Reading a minibinder's interface with an N-acetyltransferase

The surface this binder covers runs from the N-terminal loop of a bacterial N-acetyltransferase, across strands and helices, to its C-terminal tail. It mixes hydrophobic patches with lysines and arginines.

Target: MFSKISKLTAQDDLDAFDSGQPDLDDWLKRFALVNQKAGMSTVFVTSSEKRVVGYYALATGGAERAEAPDRILRGTPAHPVPVILLTRLAVHSAVQGKGLGRALLGNALVRVANAADEIGVRALLVHAKDERAKAFYMRQAEFEPSPTDPLHLYLLMKDLRKNLPAQ

Starting binder: MKYFWDRMTKEEFEVYYELEMMEIDDQLNGRDDDDKDPFKIKMTKEQKLKWKKALEERYKKLQ

A model of the two together, with the target as the first chain:
Amino acid sequence: MFSKISKLTAQDDLDAFDSGQPDLDDWLKRFALVNQKAGMSTVFVTSSEKRVVGYYALATGGAERAEAPDRILRGTPAHPVPVILLTRLAVHSAVQGKGLGRALLGNALVRVANAADEIGVRALLVHAKDERAKAFYMRQAEFEPSPTDPLHLYLLMKDLRKNLPAQ
Amino acid sequence: MKYFWDRMTKEEFEVYYELEMMEIDDQLNGRDDDDKDPFKIKMTKEQKLKWKKALEERYKKLQ
């Protein structure tokens, strides 16, 4: 069974994390907590048998208007588009294919929507590493690929909100 | 599609359901640790109950 998804702390056991993606593994083990302490990202983890088996990371940013889809730009002023970035999402190899990655994405979508109620955020932005990752995100929500990089996926906050329980 | 989780398979949704119900239960029972999660936005009690109801309806439907 997986633990409640919670913000990464120094007490979380990262030592055995192995997603099959060395860059994602190394970043979690070496940089995630430091970057979180510095306010550069926030990392959310879930554990099995007291070891982290899944995580995702969020940050804020400004997207260049030339990179954003037309629907994202419509009705917005001529400056960078305020976004939340889902910068990383990974699941331990031993528990892949069991729905944990999808559940982590669902948790992130709700957290992003709640944060966007408090601050100005036009869209959620994801940089998919490849076509498989793109398909994973595209199935879950109405992501629109960037006109300049088809692996950069934008989810308009309006679209996300209409697929959540209403007030 | 009513909610984004309607796009999940049964197996995917059951994992999602268990994780989200732990969070909702903690919030409804005052076990929420706000100091550790700067992205956590507190929902009202009414919002939490609507959220819980929506998840439970899909869970029952899949059983």

The 63-residue minibinder meets it with an opening loop, a first helix, a connecting loop and a second helix. Every structure and binding effect here is a computer's prediction, and none is measured. Each variant carries swaps in the binder and is compared with the parent sequence, the best design so far.

1. Problem: E12Q and L19I alter the first helix, where Glu12 forms salt bridges with the target's Arg102 and Arg139, and Leu19 rests on its Phe2 and Ile5. Which binds more strongly, variant or parent? Solution: The parent, by prediction. Ile19 keeps the same partners, but Gln12 trades the salt bridges for a hydrogen bond to Arg102. Lost charge pairing is a plausible cause, though neither swap is tested alone.

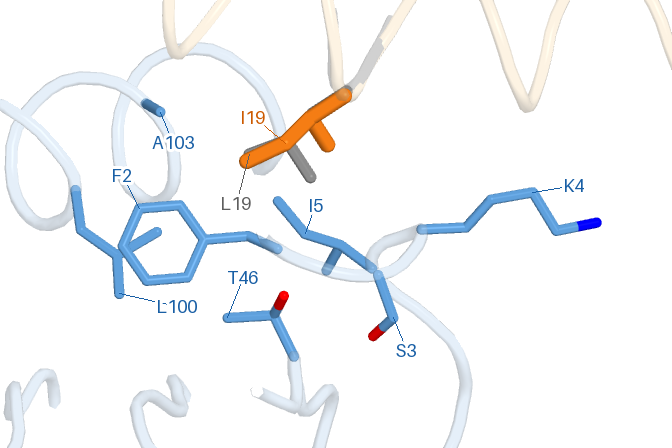
L19I near target Phe2 and Ile5, with the old side chain gray, the new one orange and target residues blue. The close-ups each come from a single predicted structure, whose polar contacts are dashed; the discussion ignores those that don't recur across predictions.

2. Problem: E23I replaces a glutamate paired with the target's Lys4, and K40G removes a lysine near that same positive charge. Where does this variant land? Solution: Above the parent in predicted binding, so both swaps carry forward. Ile23 still lies against Lys4, while Gly40 hardly reaches the target. The connecting loop rearranges, pairing binder Asp34 with target Arg111 and binder Asp37 with target Lys7. Relieved repulsion may contribute, but the swaps share the credit.

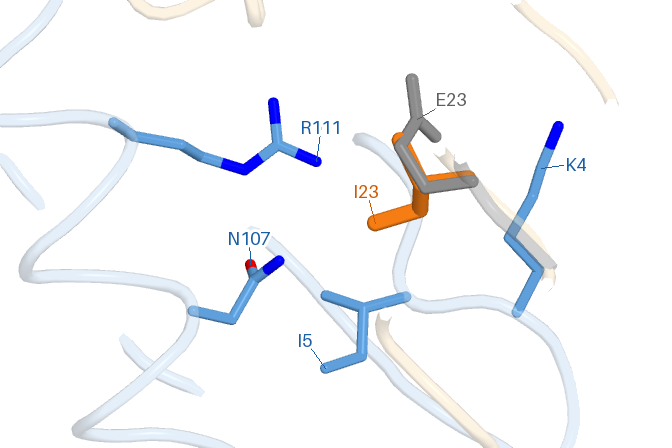
E23I with target Lys4, Ile5, Asn107 and Arg111.

3. Problem: Y3V shrinks a tyrosine lying on the target's Asn163, Leu164 and Pro165, while D32Y changes a loop residue with no stable partner. What is the net effect? Solution: A predicted loss. Val3 no longer reaches Asn163, Tyr32 only grazes the target, and binder Asp37 switches from target Lys7 to Arg111. Thinner coverage of the tail or a disturbed loop could be responsible.

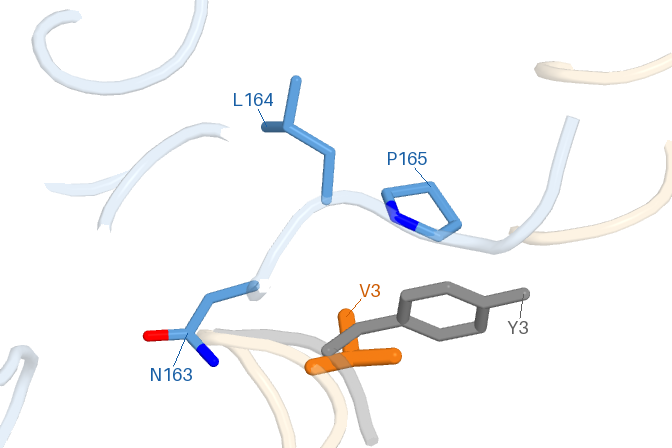
Y3V beside target Asn163, Leu164 and Pro165.

4. Problem: E20Q neutralizes a first-helix glutamate that hydrogen bonds to the target's Asn107. Does the binder hold on any differently? Solution: Yes, it is expected to hold less well. Gln20 keeps the hydrogen bond, yet the binder's Asp34 and Asp37 lose their salt bridges. The local contacts do not explain that distant change.

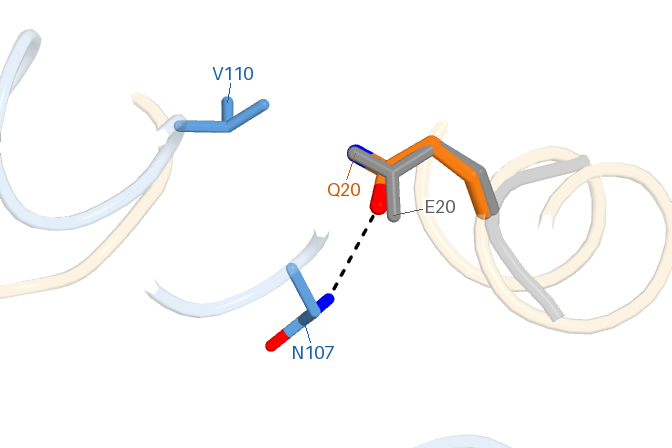
E20Q with target Asn107 and Val110.

5. Problem: E12R reverses the charge facing the target's Arg102 and Arg139, and I41M replaces a loop isoleucine touching its Val110 and Arg111. Which sequence binds more strongly? Solution: The parent, by a wide computed margin. The variant cannot be placed reliably on the target. An arginine facing arginines would likely be repelled, although Met41 may also contribute.

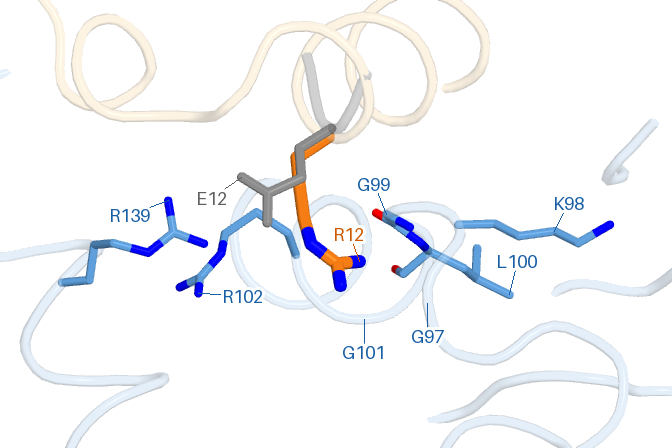
E12R laid onto the parent's pose, near target Arg102 and Arg139.

6. Problem: F4I changes an opening-loop ring nestled against the target's Gly106, Leu109, Val110 and Leu164, while E12K changes the glutamate bridging its Arg102 and Arg139. Where does the variant land? Solution: Far below the parent in the prediction, with no dependable binding arrangement. Isoleucine may underfill the hydrophobic patch, and lysine brings positive charge to a positive site. Either could do the damage.

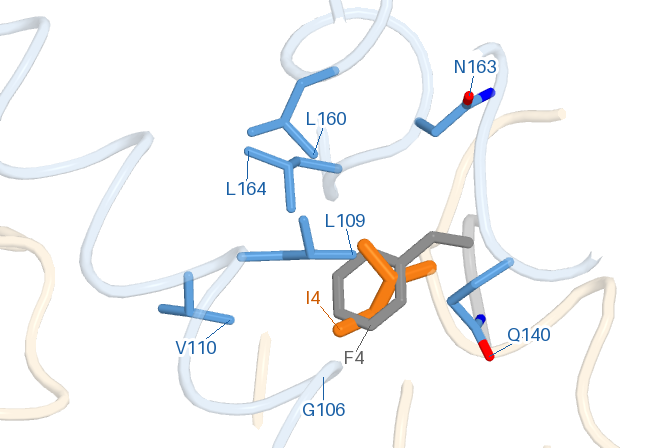
F4I laid onto the parent's pose, among target Gly106, Leu109, Val110 and Leu164.

7. Problem: Y16K replaces a first-helix tyrosine lying over the target's Ala103 and Gly106. What is the net effect on binding? Solution: A large predicted loss, leaving the binder's position uncertain. Such small target residues leave a flat stretch of helix that a ring can cover. A flexible, charged lysine probably makes a poor substitute.

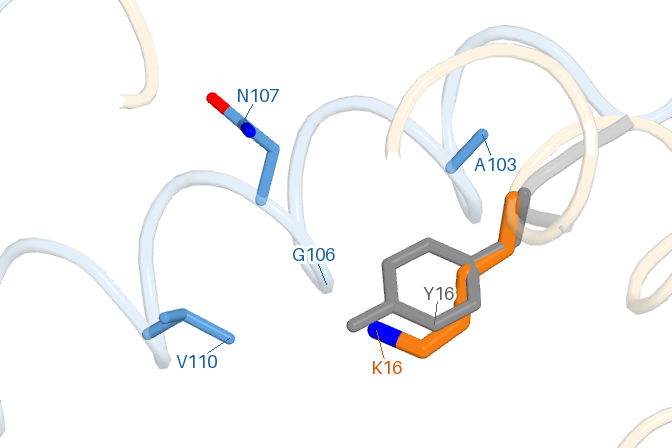
Y16K laid onto the parent's pose, by target Ala103 and Gly106.

8. Problem: K2N changes a residue whose backbone hydrogen bonds to the target's Asn163, and D34S removes the acid paired with its Arg111. Does the hold change? Solution: Yes, the modelled hold weakens. Asn2 preserves the backbone bond, but Ser34 finds no lasting partner and binder Asp37 lets go of target Lys7. This suggests a loosened connecting loop, without clearing K2N.

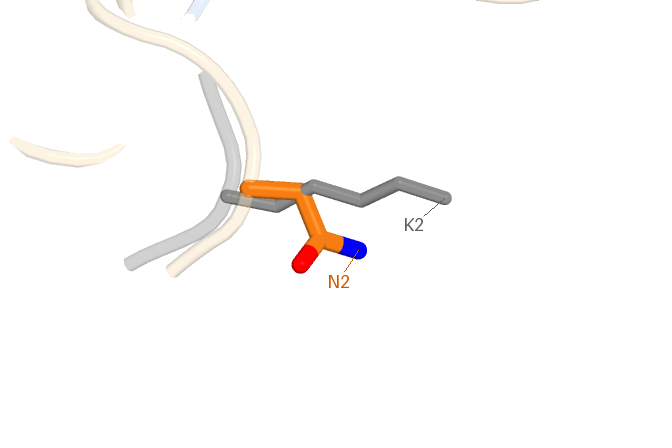
K2N, with no target residue close enough to draw.

9. Problem: E20D shortens the acid bonded to the target's Asn107. F39M replaces a loop ring seated against its Thr42, Phe44, Leu58, Ile84 and Ala115. Which binds more strongly? Solution: The parent again comes out ahead in the prediction. Asp20 keeps its hydrogen bond, while Met39 only brushes the pocket and binder Ile41 loses its packing. A poorly filled pocket is the likelier explanation, though both swaps remain suspects.

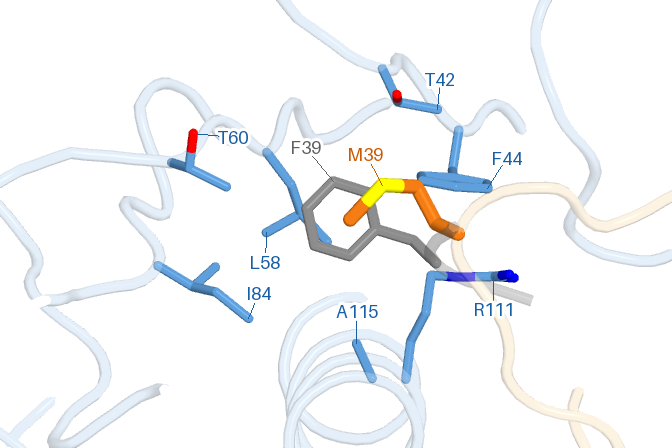
F39M with target Thr42, Phe44, Leu58, Ile84 and Ala115.

10. Problem: D37V replaces a connecting-loop aspartate that forms a salt bridge with the target's Lys7. Where does the variant land? Solution: Above the parent in computed binding, and the swap is kept. Val37 touches both Lys7 and Phe44 of the target. The binder's Pro38 and Phe39 add contacts with target Thr42 and Ala59, respectively, and its Asp32 pairs with target Lys4. A compact hydrophobic side chain apparently seats this loop better than the charge did.

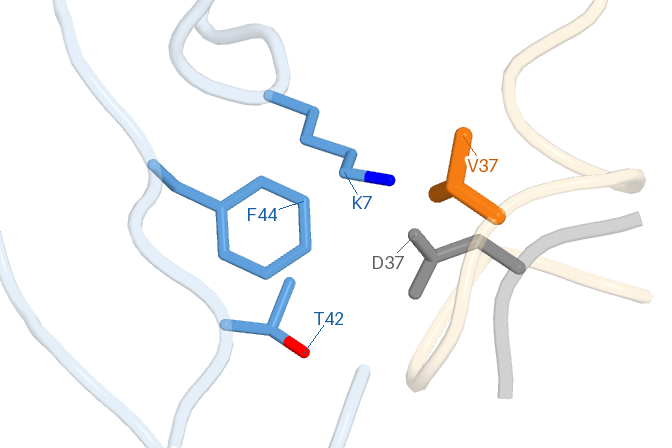
D37V beside target Lys7, Thr42 and Phe44.

11. Problem: I23E restores glutamate where isoleucine touches the target's Lys4, and V37F enlarges the valine against its Lys7 and Phe44. What is the net effect? Solution: A large loss is predicted. Glu23 gains polar contacts with target Asn107 and Arg111, but Phe37 shifts onto Arg111 and binder Phe39 leaves target Thr42 and Phe44. Bulk at 37, or Glu23 competing with binder Asp34 for the arginine, may displace the loop.

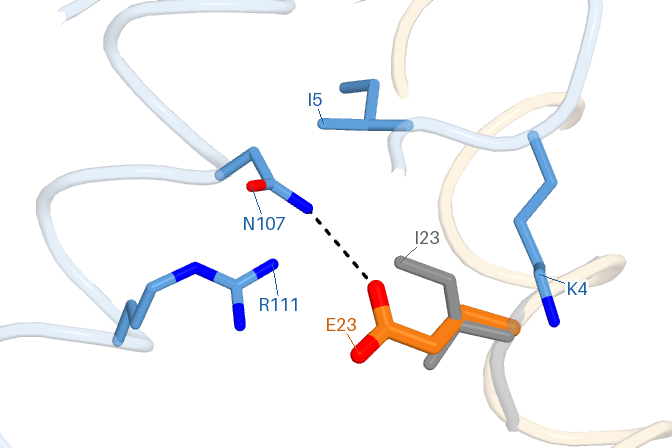
I23E with target Lys4, Asn107 and Arg111.

12. Problem: D34Q neutralizes the partner of the target's Arg111, and W51M replaces a second-helix tryptophan touching its Val110, Leu164 and Pro165. Does the binder hold differently? Solution: Not really; predicted binding is similar, and the parent stays. Gln34 hydrogen bonds to target Ser6, Arg111 and the Ile5 backbone, while Met51 makes only light contact. Both swaps may be tolerated, or their effects may cancel.

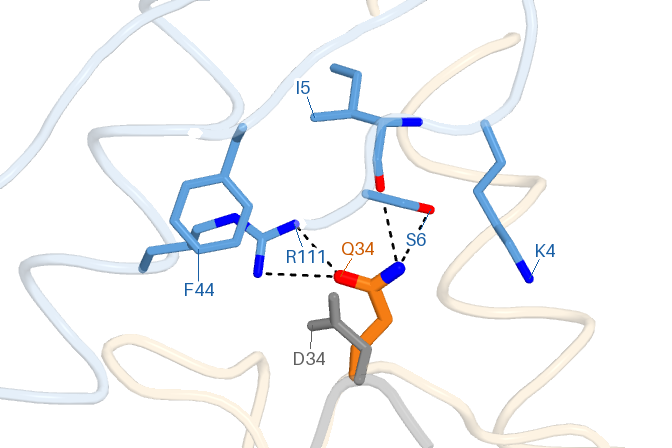
D34Q near target Ile5, Ser6 and Arg111.

13. Problem: R31K changes a loop residue without a regular partner, and F39E puts an acid in place of the ring filling the pocket by the target's Phe44 and Leu58. Which binds more strongly? Solution: The parent is predicted to be far stronger. Neither new residue settles against the target, and binder Val37 loses its contacts too. The cost of burying a charge probably drives Glu39 from the pocket, though R31K is not separately tested.

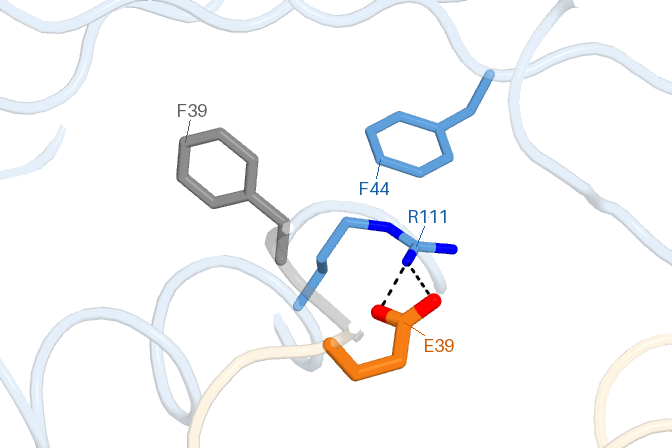
F39E near target Phe44 and Arg111, with the old binder laid onto the new pose.

14. Problem: R7K changes an opening-loop arginine that touches the target's Gln140 and Ala141 and makes a backbone hydrogen bond with its Arg139. Q47R changes a second-helix glutamine bonded to target Gln167. Where does the variant land? Solution: On par in the prediction, so neither is kept. Lys7 retains only the backbone bond, and Arg47 touches Gln167 without hydrogen bonding. The lost contacts seem peripheral.

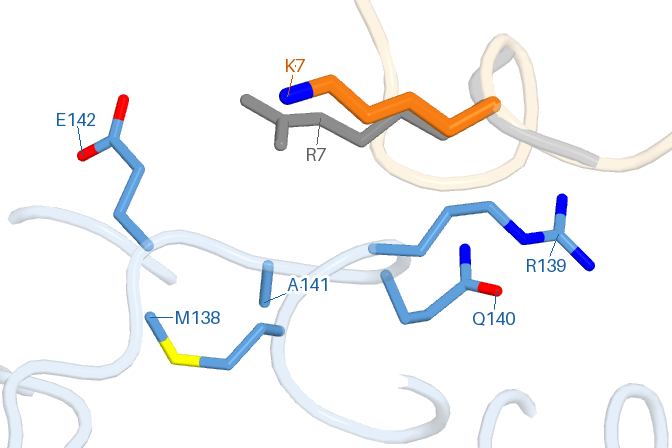
R7K alongside target Arg139, Gln140 and Ala141.

15. Problem: R7K now comes alone, replacing the arginine against the target's Arg139, Gln140 and Ala141. What is the net effect? Solution: Essentially none is computed. The backbone hydrogen bond again survives as the packing disappears, suggesting that arginine's extra reach adds little.

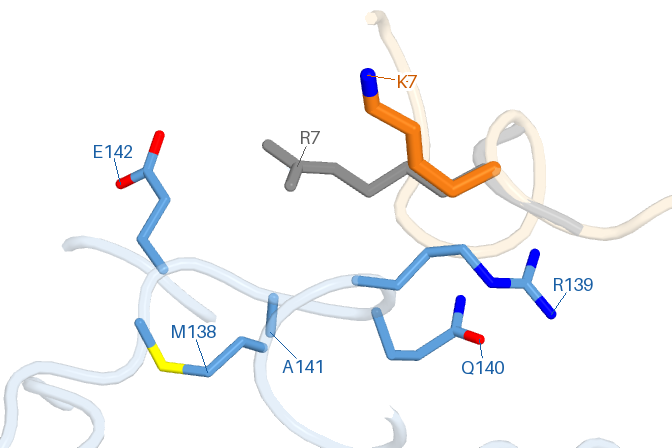
R7K with the target stretch from Met138 to Glu142.

16. Problem: K50S shortens a second-helix lysine that skims the target's Ala166 and Gln167. Does the hold change? Solution: Not appreciably in the model. Ser50 brushes target Pro165 and Ala166 instead, and such glancing contact probably contributes little either way.

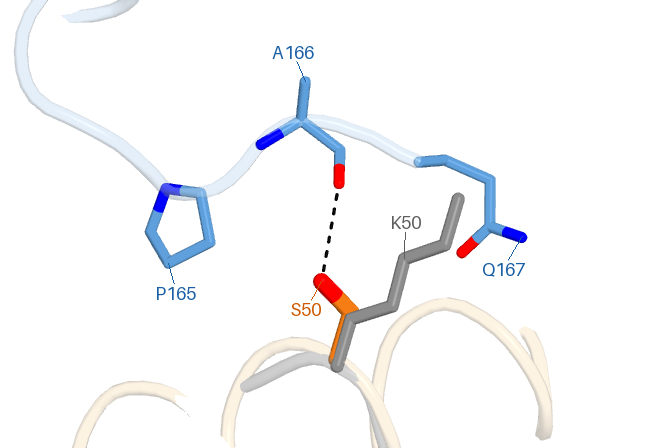
K50S near target Pro165, Ala166 and Gln167.

17. Problem: E20R reverses the charge of the glutamate bonded to the target's Asn107. Which binds more strongly? Solution: Neither; their predicted binding looks equivalent, and the parent stays. Arg20 gives up the bond and lightly touches target Val110. Since glutamine kept that bond yet fared worse in an earlier parent, neither the bond nor negative charge neatly explains this position.

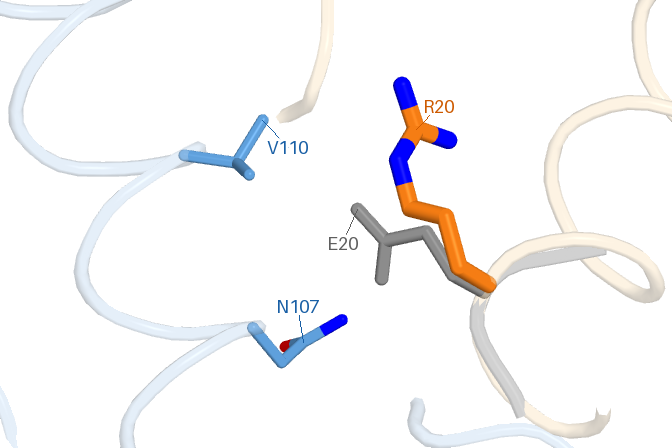
E20R beside target Asn107 and Val110.

18. Problem: E18D shortens a first-helix glutamate that just reaches the target's Met1. Where does the variant land? Solution: Level with the parent in predicted binding. Asp18 has no consistent target contact, so the original touch was probably dispensable.

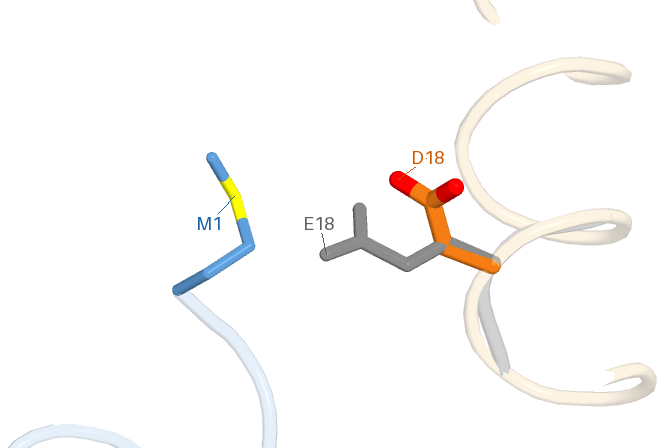
E18D near target Met1.

19. Problem: D26W replaces a first-helix aspartate that forms a salt bridge with the target's Lys4. What is the net effect? Solution: A large predicted loss, with no trustworthy placement of the binder. The swap removes a complementary charge and adds a bulky ring, and either might upset this edge of the interface.

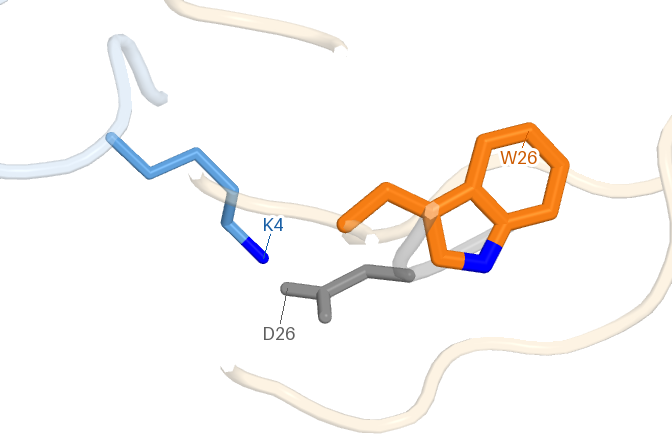
D26W laid onto the parent's pose, beside target Lys4.

The best design overall is variant 10, carrying E23I, K40G and D37V. Its interface is confidently modelled, and its predicted binding is far better than the starting binder's.

Final binder: MKYFWDRMTKEEFEVYYELEMMIIDDQLNGRDDDDKVPFGIKMTKEQKLKWKKALEERYKKLQ

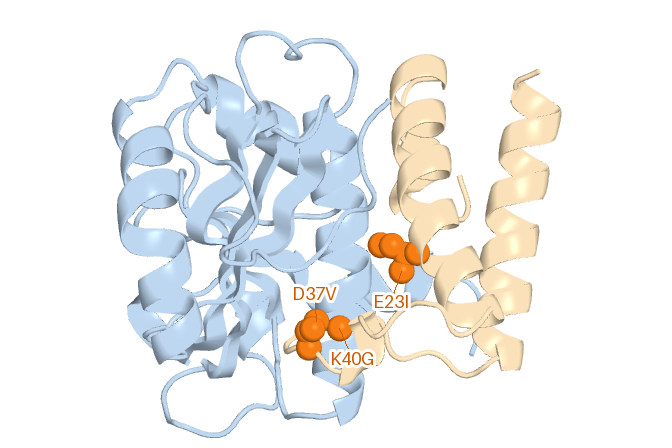
The final complex, with the target pale blue, the binder pale orange and side chains that differ from the start as orange spheres.

So what does this target want? The predictions favor aromatic rings on its hydrophobic surfaces: binder Phe4 against target Leu109, Val110 and Leu164, binder Tyr16 over target Ala103 and Gly106, and binder Phe39 in the pocket by target Phe44 and Leu58. Of these, only Tyr16 is tested alone. In the connecting loop, they favor a compact valine at 37, and glycine at 40 in combination with isoleucine at 23.

They also favor well-placed acids: binder Glu12 facing target Arg102 and Arg139, and binder Asp26 facing target Lys4. Binder position 34 seems to suit a polar side chain that reaches target Arg111. Salt bridges are not automatically best, however, since both predicted gains gave one up. Binder positions 7, 18, 47 and 50 tolerate the swaps tried. The predictions argue against positive charge at 12 or 16, an acid at 39, tryptophan at 26, glutamine at 20, and phenylalanine at 37 combined with glutamate at 23.